# Substitutions in an antibody Fv against Stage V sporulation protein S

Target, bacterial Stage V sporulation protein S: METLKVSSKSNPNKVAGAIVGSLNKNEKLEIQAIGAGAVNQASKALAVARRFLAEEGKDLYAVPGFIEVEIDGETRTGITFRVYLTKKKAE

Starting Fv: VH: QITLKESGPTLVKPTQTLTLTCTFSGFSIDDISVVASWIRQPPGKALEWLASIFVFDSKFNNPSLKSRLTVTKDTSKNQVVLTMTNMDPVDTATYYCARSVWDYVSDGDFDIWGQGTLVTVSS VL: DIQMTQSPSSLSTSVGDRVTITCRASQDISSYLAWYQQKPGKAPKLLIYAADSLHSGVASRFSGSGSGTDFTFTISSLQPEDVATYFCQQYDGWPRTFGQGTKLEIK

A model of the two together, with the target as the first chain:
């Protein structure tokens, strides 16, 4: 499963491009975010990615989880989103 | 050391197709957190973004040039290729490739650029 | 498309002076703004990203500020090697767009 790191400074529009590319190829992706700001940007990027996918008749859903990562010798707890490609539901 | 280098013709005739290659050294373009981009600068004028390519060929093209541009990756050669059709004298510019990266703590746009290659379009 | 307007278009000042360049976006771009330095015949060099974050290896005399539509780039004490054209770039939206540049010279 491809993993995509996100920071509190990430541009949701740019991250959404990577989300769409990964989902169209592999139908699944894991996003990793450390801290509240990064989680916010990851959530926004998922929302932007949904707009791009809708133009192709597609959608996504995400399942949150936890991850531990090492940054500068310190272990930190982060949030994951396991993201899955799906069909756009009829409205 | 991380470097990007543009290669291709320096002179093309009007209506011809331009093909430029950007070769990446010191890091892999087969990375989900790496974006490769093409940007041009006409002599004495502002920079113009042309296209960006993401993992698995996800891409954005400048809408003013959309039908003329093709951008592709060759991950086995660590290269990105720009193809631009129907060249015109107004397309005379220095063409740059550039990268964007991000991780857990930072983000930015166009943090490393190639040296650029001047492409002249004339009869 | 998001238009980026820089002011001034050119600036001539003395070594040691404080330099200020401004950039205005045609719409709210939050803090998704970068500043570049470009010397004649050379590729641009990233100085500032996210409006106020110094890129790795860039001298501390360079700084940026602002959010929304109005942004400022500052050189606290001009050095001879800072002669260049400086320009802003938004990355809030596609297409990415650049300011027209500010040519900085020493008197």
């Amino acid at each position: 499963m491809e993993t995509l790191k996100v920071s509190s400074k990430s541009n949701p529009n740019k991250v959404a491009g990577a989300i769409v590319g990964s989902l169209n190829k592999n139908e699944k992706l894991e996003i990793q975010a450390i801290g509240a700001g990064a989680v916010n940007q990851a959530s926004k990027a998922l929302a932007v990615a949904r707009r791009f996918l809708a133009e192709e008749g597609k959608d996504l859903y995400a399942v949150p989880g936890f991850i531990e990562v090492e940054i500068d010798g310190e272990t930190r707890t982060g949030i994951t989103f396991r993201v899955y490609l799906t069909k756009k539901k009829a409205e | 050391q991380i470097t990007l280098k543009e290669s291709g013709p320096t002179l093309v005739k009007p209506t011809q197709t331009l093909t430029l290659t950007c070769t990446f050294s010191g890091f892999s373009i087969d990375d989900i957190s790496v974006v490769a981009s093409w940007i041009r600068q006409p002599p004495g004028k502002a920079l113009e973004w042309l296209a960006s390519i993401f993992v698995f060929d996800s891409k954005f093209n400048n809408p003013s040039l959309k039908s003329r541009l093709t951008v592709t990756k060759d991950t086995s050669k660590n290269q990105v290729v720009l193809t631009m059709t129907n060249m015109d004298p107004v397309d005379t510019a220095t063409y740059y490739c550039a990268r964007s990266v991000w991780d857990y703590v930072s983000d930015g746009d166009f943090d490393i650029w190639g040296q650029g290659t001047l492409v002249t379009v004339s009869s | 498309d998001i238009q980026m307007t820089q002011s001034p278009s050119s600036l001539s000042t003395s070594v040691g002076d404080r330099v200020t360049i401004t950039c205005r976006a045609s719409q709210d771009i939050s803090s998704y703004l970068a500043w570049y330095q470009q010397k004649p015949g050379k590729a641009p060099k990233l100085l500032i990203y996210a409006a106020d974050s110094l890129h790795s290896g860039v001298a501390s005399r360079f700084s940026g500020s602002g959010s929304g539509t109005d942004f400022t780039f500052t050189i606290s004490s001009l050095q001879p090697e800072d002669v260049a054209t400086y320009f802003c770039q938004q990355y809030d939206g596609w297409p990415r767009t650049f300011g027209q540049g500010t040519k900085l010279e020493i008197k």

Antibody residues are labelled heavy or light and numbered sequentially along each chain. Every structure and binding effect described here is computed rather than measured.

The site spans a target strand containing Leu4 and Lys5, a loop through Lys9, Ser10 and Asn11, and the helix that follows. Heavy CDR-H2 lies along that helix, where target Gly17, Ala18 and Gly21 offer little side-chain bulk. Heavy CDR-H3 reaches the strands and pairs its Asp107 and Asp109 with target Lys14, while the light chain meets the loop and the start of the helix. Each mutant is compared with the parent sequence, meaning the best design so far.

## 1. Light Trp94His

The predicted effect of light Trp94His on binding is negative. In the parent sequence, this CDR-L3 tryptophan rests against target Asn13 and hydrogen-bonds to it. Histidine offers a smaller, more polar ring, but the mutant cannot be placed reliably on the target, so the cause remains uncertain.

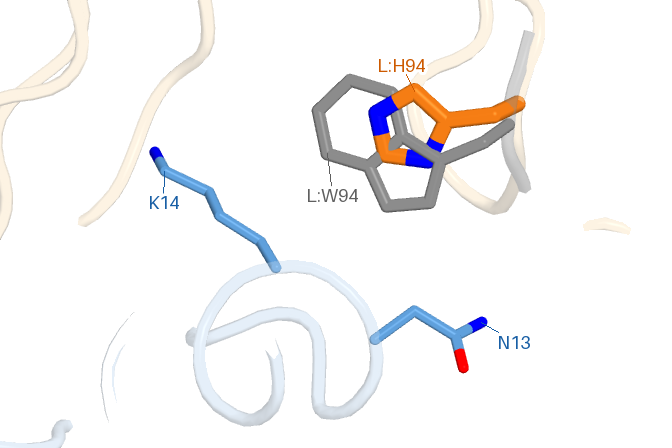
Light Trp94His beside target Asn13 and Lys14, with the old side chain gray, the new one orange and target residues blue. The close-ups each come from a single predicted structure, whose polar contacts are dashed; the text follows the consensus of the predictions, so the two can differ.

## 2. Light Tyr32Thr

For light Tyr32Thr, predicted binding worsens greatly. The CDR-L1 tyrosine covers target Asn11 and Pro12 and hydrogen-bonds to target Gln41. Threonine retains a hydroxyl but is probably too short to span these residues, although the mutant model is too uncertain to confirm this.

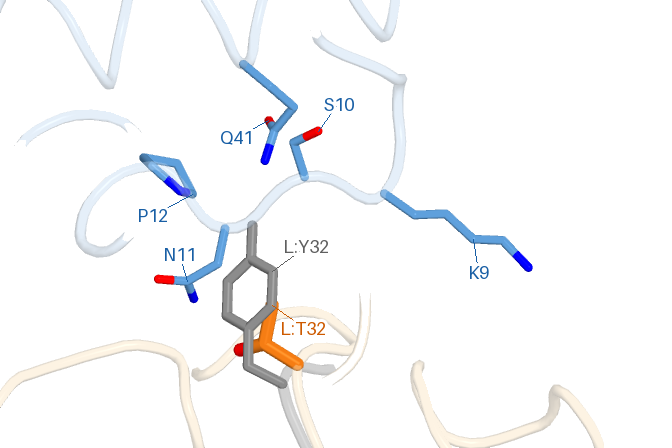
Light Tyr32Thr near target Asn11, Pro12 and Gln41.

## 3. Light Arg96Ser

Placed in the parent sequence, light Arg96Ser seems strongly unfavorable to predicted binding. The CDR-L3 arginine only grazes target Asn11, Asn13 and Lys14, and the mutant has no dependable bound arrangement. Such slight contacts do not explain so large a loss.

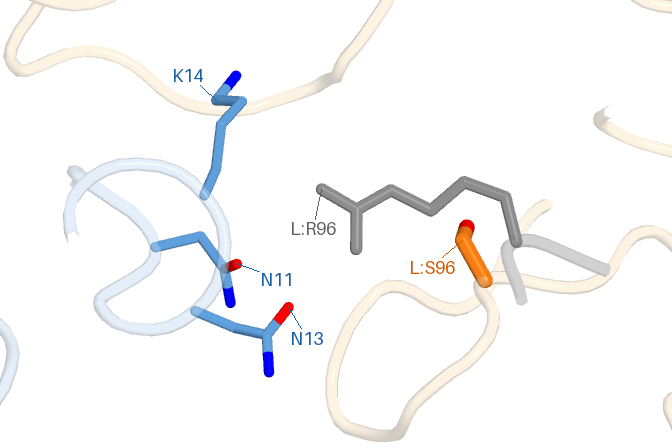
Light Arg96Ser laid onto the parent's pose, near target Asn11, Asn13 and Lys14.

## 4. Heavy Tyr104Leu

Heavy Tyr104Leu has a negative effect on computed binding. This CDR-H3 tyrosine lies across target Lys5, Gln32, Ile34, Val69 and Ile71, with a hydrogen bond to the glutamine. The mutant's placement is unresolved, but leucine plausibly lacks the reach and polar tip suited to this mixed surface.

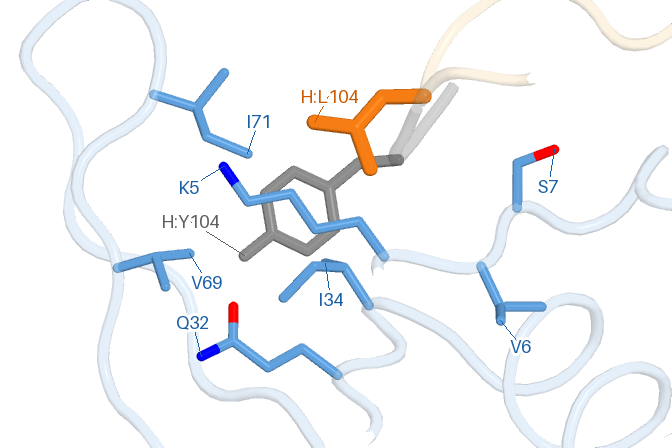
Heavy Tyr104Leu among target Lys5, Gln32, Ile34, Val69 and Ile71.

## 5. Heavy Phe54Leu

With heavy Phe54Leu, modelled binding worsens sharply. The CDR-H2 phenylalanine sits against target Lys14, Gly17 and Ala18. Small residues leave a helix accessible to a flat ring, and branched leucine may fit less closely. No trustworthy mutant structure is available to test that inference.

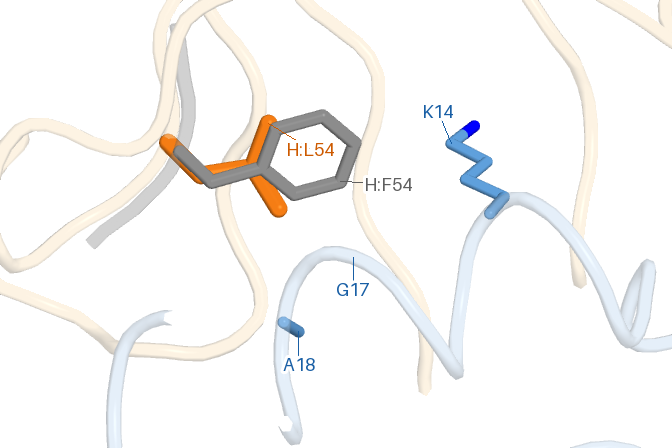
Heavy Phe54Leu beside target Lys14, Gly17 and Ala18.

## 6. Heavy Ile29Val

Heavy Ile29Val appears inconsequential for predicted binding. Neither side chain at this CDR-H1 position makes a persistent target contact, which probably explains why removing one carbon matters little. The parent sequence keeps isoleucine.

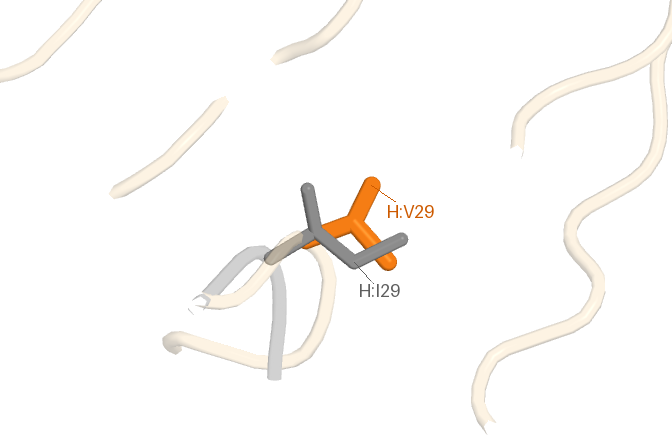
Heavy Ile29Val, with no target residue close enough to draw.

## 7. Heavy Phe54Asn + heavy Asp103Phe

The computed effect of heavy Phe54Asn + heavy Asp103Phe on binding is strongly negative. One substitution removes the ring from target Lys14, Gly17 and Ala18. The other adds a ring in CDR-H3, where aspartate merely brushes target Lys5, Val6 and Ser7. The resulting complex is poorly defined, and the two effects cannot be separated.

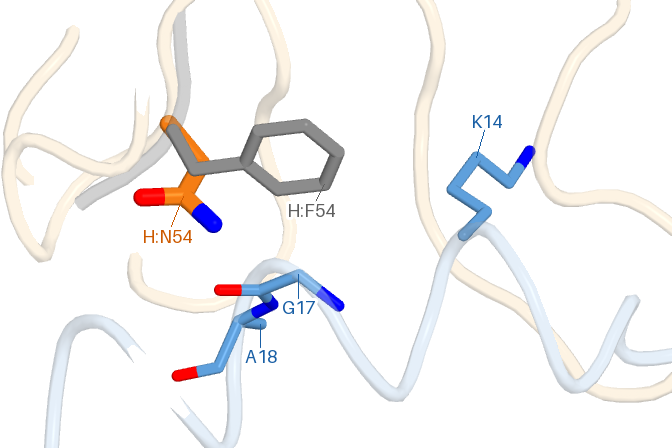
Heavy Phe54Asn laid onto the parent's pose, beside target Lys14, Gly17 and Ala18.

## 8. Heavy Asp103Trp

For heavy Asp103Trp, predicted binding falls steeply. The aspartate's marginal contacts with target Lys5, Val6 and Ser7 do not account for this, and the mutant's orientation is uncertain. A bulky aromatic residue may crowd the interface or reshape CDR-H3, which would also fit mutant 7.

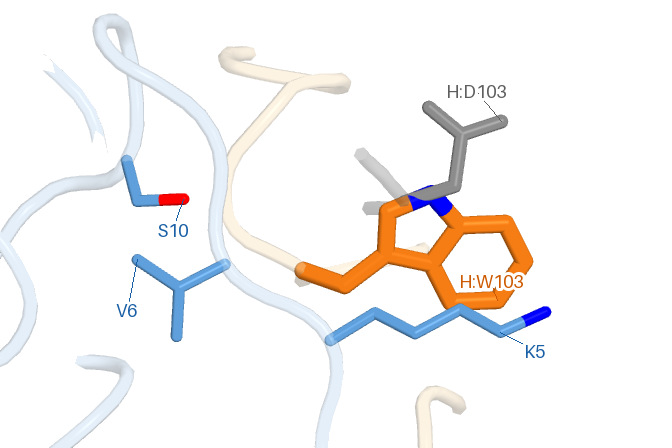
Heavy Asp103Trp laid onto the parent's pose, near target Lys5, Val6 and Ser10.

## 9. Heavy Ser58Tyr

In the parent sequence, heavy Ser58Tyr seems highly favorable to predicted binding. The CDR-H2 serine hydrogen-bonds to the backbone of target Gly17, whereas tyrosine spreads over target Gly17, Val20 and Gly21. Covering this shallow helix face probably outweighs the lost bond.

Elsewhere, light Tyr32 gains a hydrogen bond to the backbone of target Ser10, while heavy Phe60, Tyr104 and Asp107 lose contact with target Gly17, Val69 and Lys9, respectively. This mutant becomes the parent sequence.

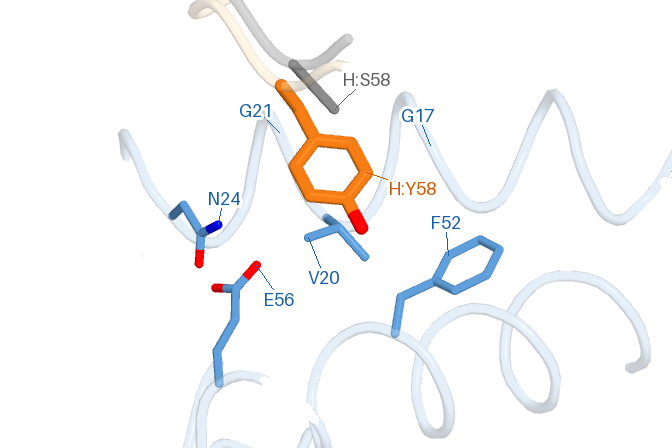
Heavy Ser58Tyr beside target Gly17, Val20 and Gly21.

## 10. Heavy Phe56Ile + light Tyr32Asp

Heavy Phe56Ile + light Tyr32Asp has a strongly negative effect on modelled binding. Heavy Phe56, in CDR-H2, contacts target Glu2, Gly21, Ser22 and Lys25, while light Tyr32 bridges the target loop and Gln41. Without these rings, no reliable complex emerges. Losing the tyrosine could suffice, as mutant 2 suggests, but neither substitution is tested alone.

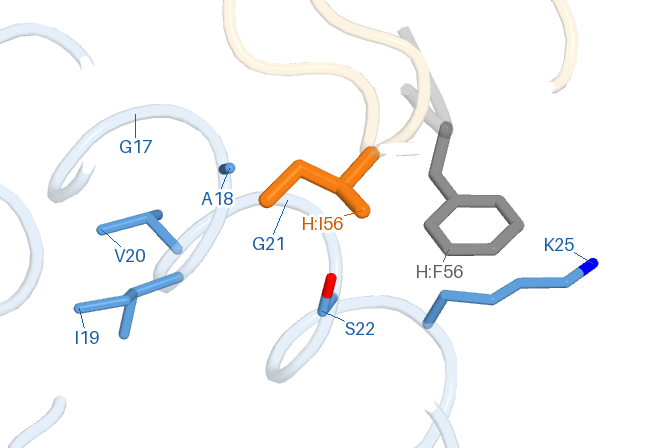
Heavy Phe56Ile laid onto the parent's pose, near target Gly21, Ser22 and Lys25.

## 11. Heavy Asp109Ala + light Tyr32Arg

With heavy Asp109Ala + light Tyr32Arg, computed binding worsens greatly. Alanine cannot preserve the CDR-H3 salt bridge to target Lys14, and arginine replaces the ring over target Asn11 and Pro12 with a flexible cation. Both raise the net charge facing a lysine-rich site. That may be unfavorable, but the new contacts and each substitution's share are unknown.

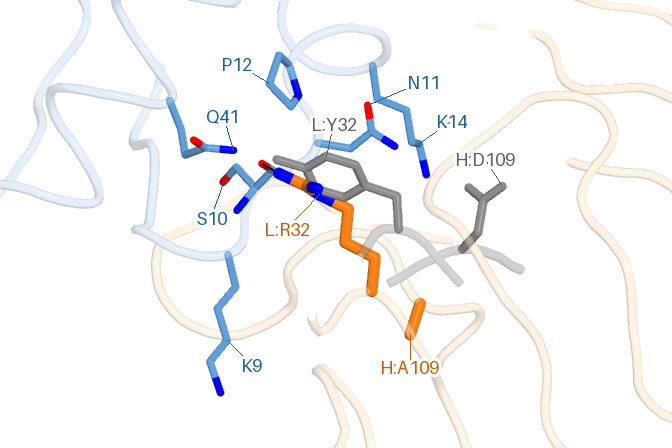
Light Tyr32Arg + heavy Asp109Ala near target Lys9, Asn11, Pro12, Lys14 and Gln41.

## 12. Heavy Phe56His

Heavy Phe56His appears favorable to predicted binding. Histidine keeps the contacts with target Glu2, Gly21 and Lys25, gives up target Ser22, and adds a hydrogen bond to the glutamate. A polar ring plausibly suits this charged neighborhood better.

Heavy Val55 now touches target Gly21 and heavy Asp107 regains target Lys9, although light Tyr32 loses its bond to target Ser10. The substitution is carried forward.

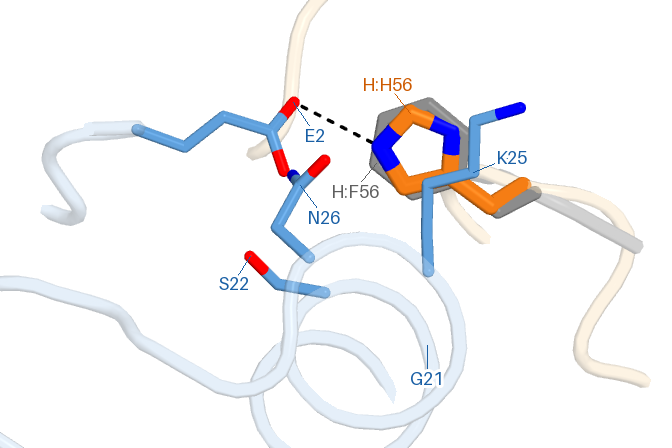
Heavy Phe56His among target Glu2, Gly21, Ser22 and Lys25.

## 13. Light Trp94Ser

The predicted effect of light Trp94Ser on binding is neutral. Tryptophan's contact with target Asn13 disappears, as does a hydrogen bond that light Arg96 makes to target Asn11 in this parent. The ring thus seems dispensable here, though it is retained. The contacts do not explain why histidine fares worse in the earlier background.

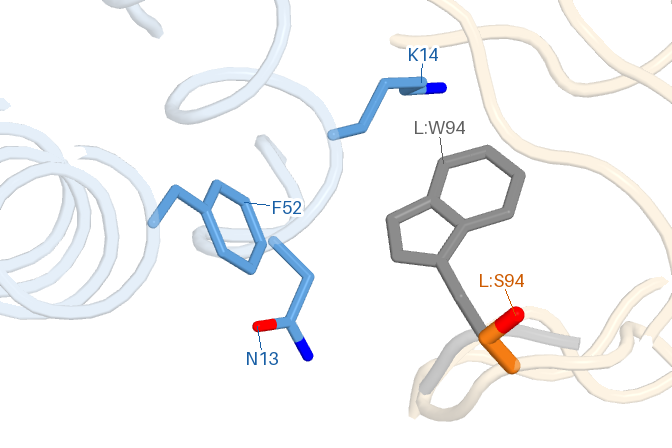
Light Trp94Ser near target Asn13, Lys14 and Phe52.

## 14. Heavy His56Ser

For heavy His56Ser, modelled binding worsens. Serine still meets target Gly21 and Lys25 but no longer touches or bonds to target Glu2. Heavy Asp30 gains a salt bridge to target Lys25, and heavy Ile32 reaches target Ser22 and Leu29. These additions apparently fail to compensate, supporting a role for the histidine's ring and hydrogen bond.

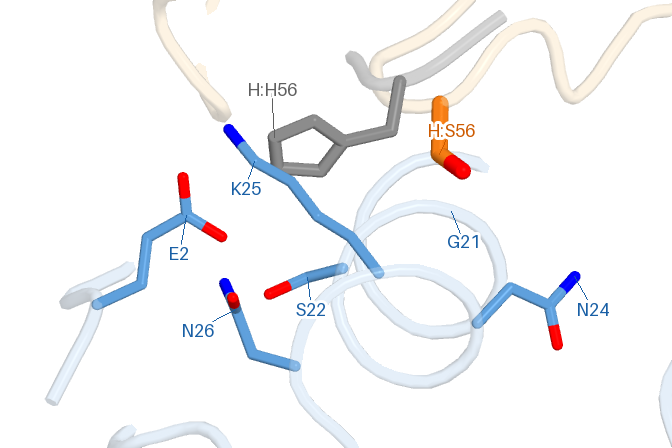
Heavy His56Ser near target Glu2, Gly21 and Lys25.

## 15. Light Arg96Gln

Placed in the parent sequence, light Arg96Gln seems inconsequential for computed binding. Glutamine loses arginine's hydrogen bond to target Asn11 and only skims target Lys14. Heavy Val35 and Asp107 also lose contacts, but heavy Ser100 and Asp103 gain hydrogen bonds to target Lys14 and Ser7, respectively, and light Asp52 forms a salt bridge with target Lys9. The exchanges may cancel. Arginine stays, although its charge appears inessential here.

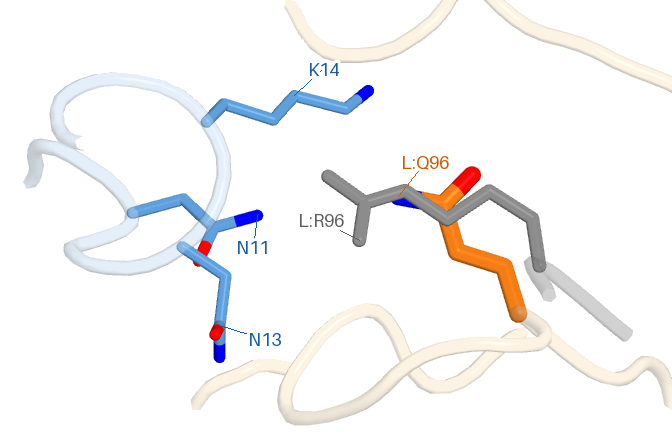
Light Arg96Gln beside target Asn11, Asn13 and Lys14.

## 16. Heavy His56Thr + heavy Tyr104Met

The expected effect of heavy His56Thr + heavy Tyr104Met on binding is strongly negative. Threonine retains only target Lys25. Methionine touches target Lys5 and Ile34 and bonds through its backbone to target Ser7, but misses target Gln32, Val69 and Ile71. Each position loses a ring and a side-chain hydrogen bond, so both may contribute, consistent with mutants 4 and 14.

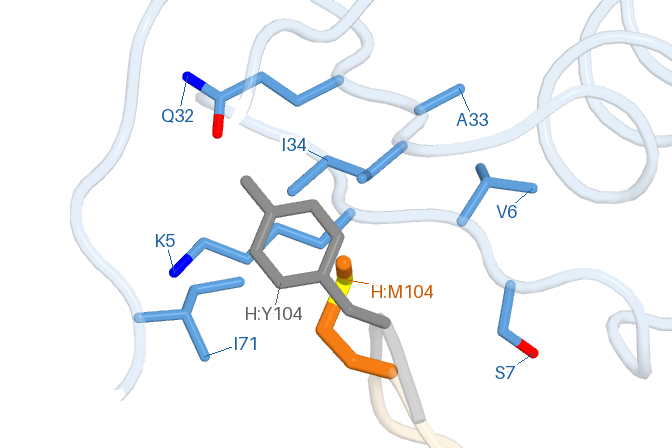
Heavy Tyr104Met among target Lys5, Ser7, Gln32 and Ile34.

## 17. Heavy Ser33Gln + light Tyr91Trp

With heavy Ser33Gln + light Tyr91Trp, predicted binding improves. The CDR-H1 serine scarcely reaches target Leu4, whereas the longer glutamine lies against target Leu4 and Lys5 and hydrogen-bonds to the latter's backbone. In CDR-L3, tryptophan preserves tyrosine's packing and backbone-mediated bond with target Asn11.

Heavy Asp107 and light Tyr32 gain hydrogen bonds to target Ser10, while light Arg96 loses its bond to target Asn11. Neither substitution can be credited alone, and both enter the parent sequence.

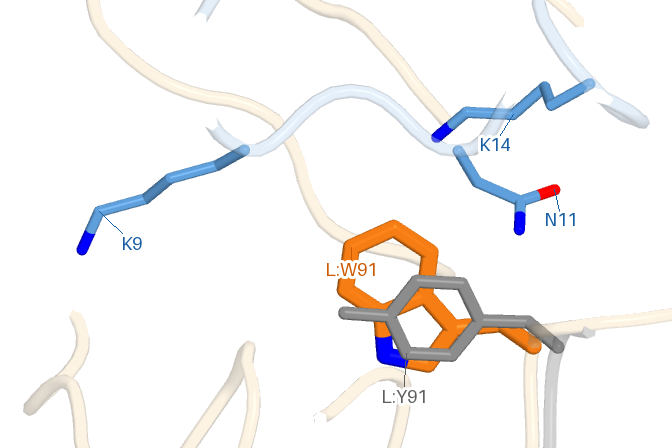
Light Tyr91Trp near target Lys9, Asn11 and Lys14.

## 18. Heavy Tyr58Phe

Heavy Tyr58Phe appears to leave predicted binding about the same. Phenylalanine still covers target Gly17 and Val20, though not target Gly21. This suggests that the ring, more than the hydroxyl, provides the advantage over serine. The parent sequence keeps tyrosine.

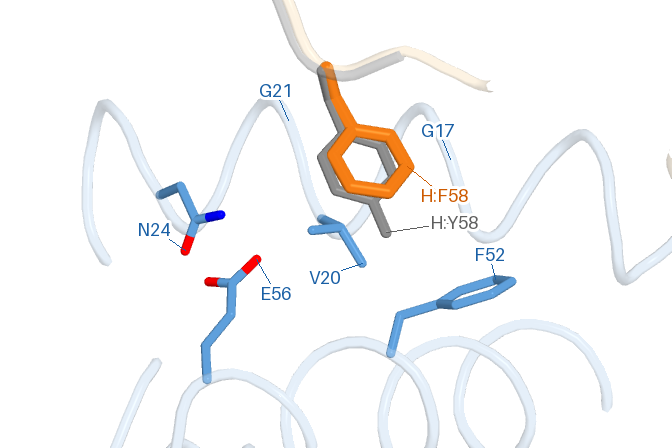
Heavy Tyr58Phe beside target Gly17, Val20 and Gly21.

## The best design and what the target favors

Mutant 17 ranks highest, with a confidently modelled interface and far better predicted binding than the start. It carries heavy Ser33Gln + Phe56His + Ser58Tyr and light Tyr91Trp.

Final Fv: VH: QITLKESGPTLVKPTQTLTLTCTFSGFSIDDIQVVASWIRQPPGKALEWLASIFVHDYKFNNPSLKSRLTVTKDTSKNQVVLTMTNMDPVDTATYYCARSVWDYVSDGDFDIWGQGTLVTVSS VL: DIQMTQSPSSLSTSVGDRVTITCRASQDISSYLAWYQQKPGKAPKLLIYAADSLHSGVASRFSGSGSGTDFTFTISSLQPEDVATYFCQQWDGWPRTFGQGTKLEIK

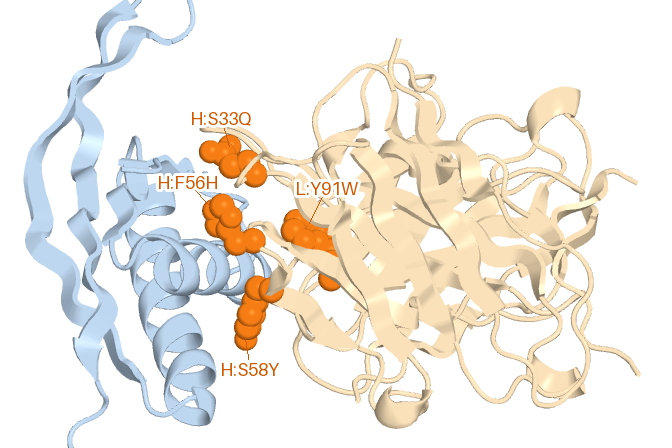
The final complex, with the target pale blue, the binder pale orange and side chains that differ from the start as orange spheres.

The predictions favor aromatic rings at heavy 54 and 58, over the target helix around Gly17. Phenylalanine serves at the first, and tyrosine or phenylalanine at the second. Where the surface turns polar, they favor rings that also form hydrogen bonds: heavy His56 to target Glu2, heavy Tyr104 to target Gln32, and light Tyr32 to target Gln41. Heavy Gln33 and light Trp91 are favored as a pair.

Around target Lys14, the final model places the broad ring of heavy Trp102, the negative charge of heavy Asp107 and the backbone of heavy Gly108, although no mutant tests these positions.

The predictions argue against nonaromatic replacements at heavy 54, 56 and 104 or light 32, and against bulky aromatics at heavy 103. Light 94 and 96 call for caution: serine at 94 and glutamine at 96 are tolerated in one background, while histidine at 94 and serine at 96 are costly in another. Sparse contact with this target does not by itself make a position safe to change.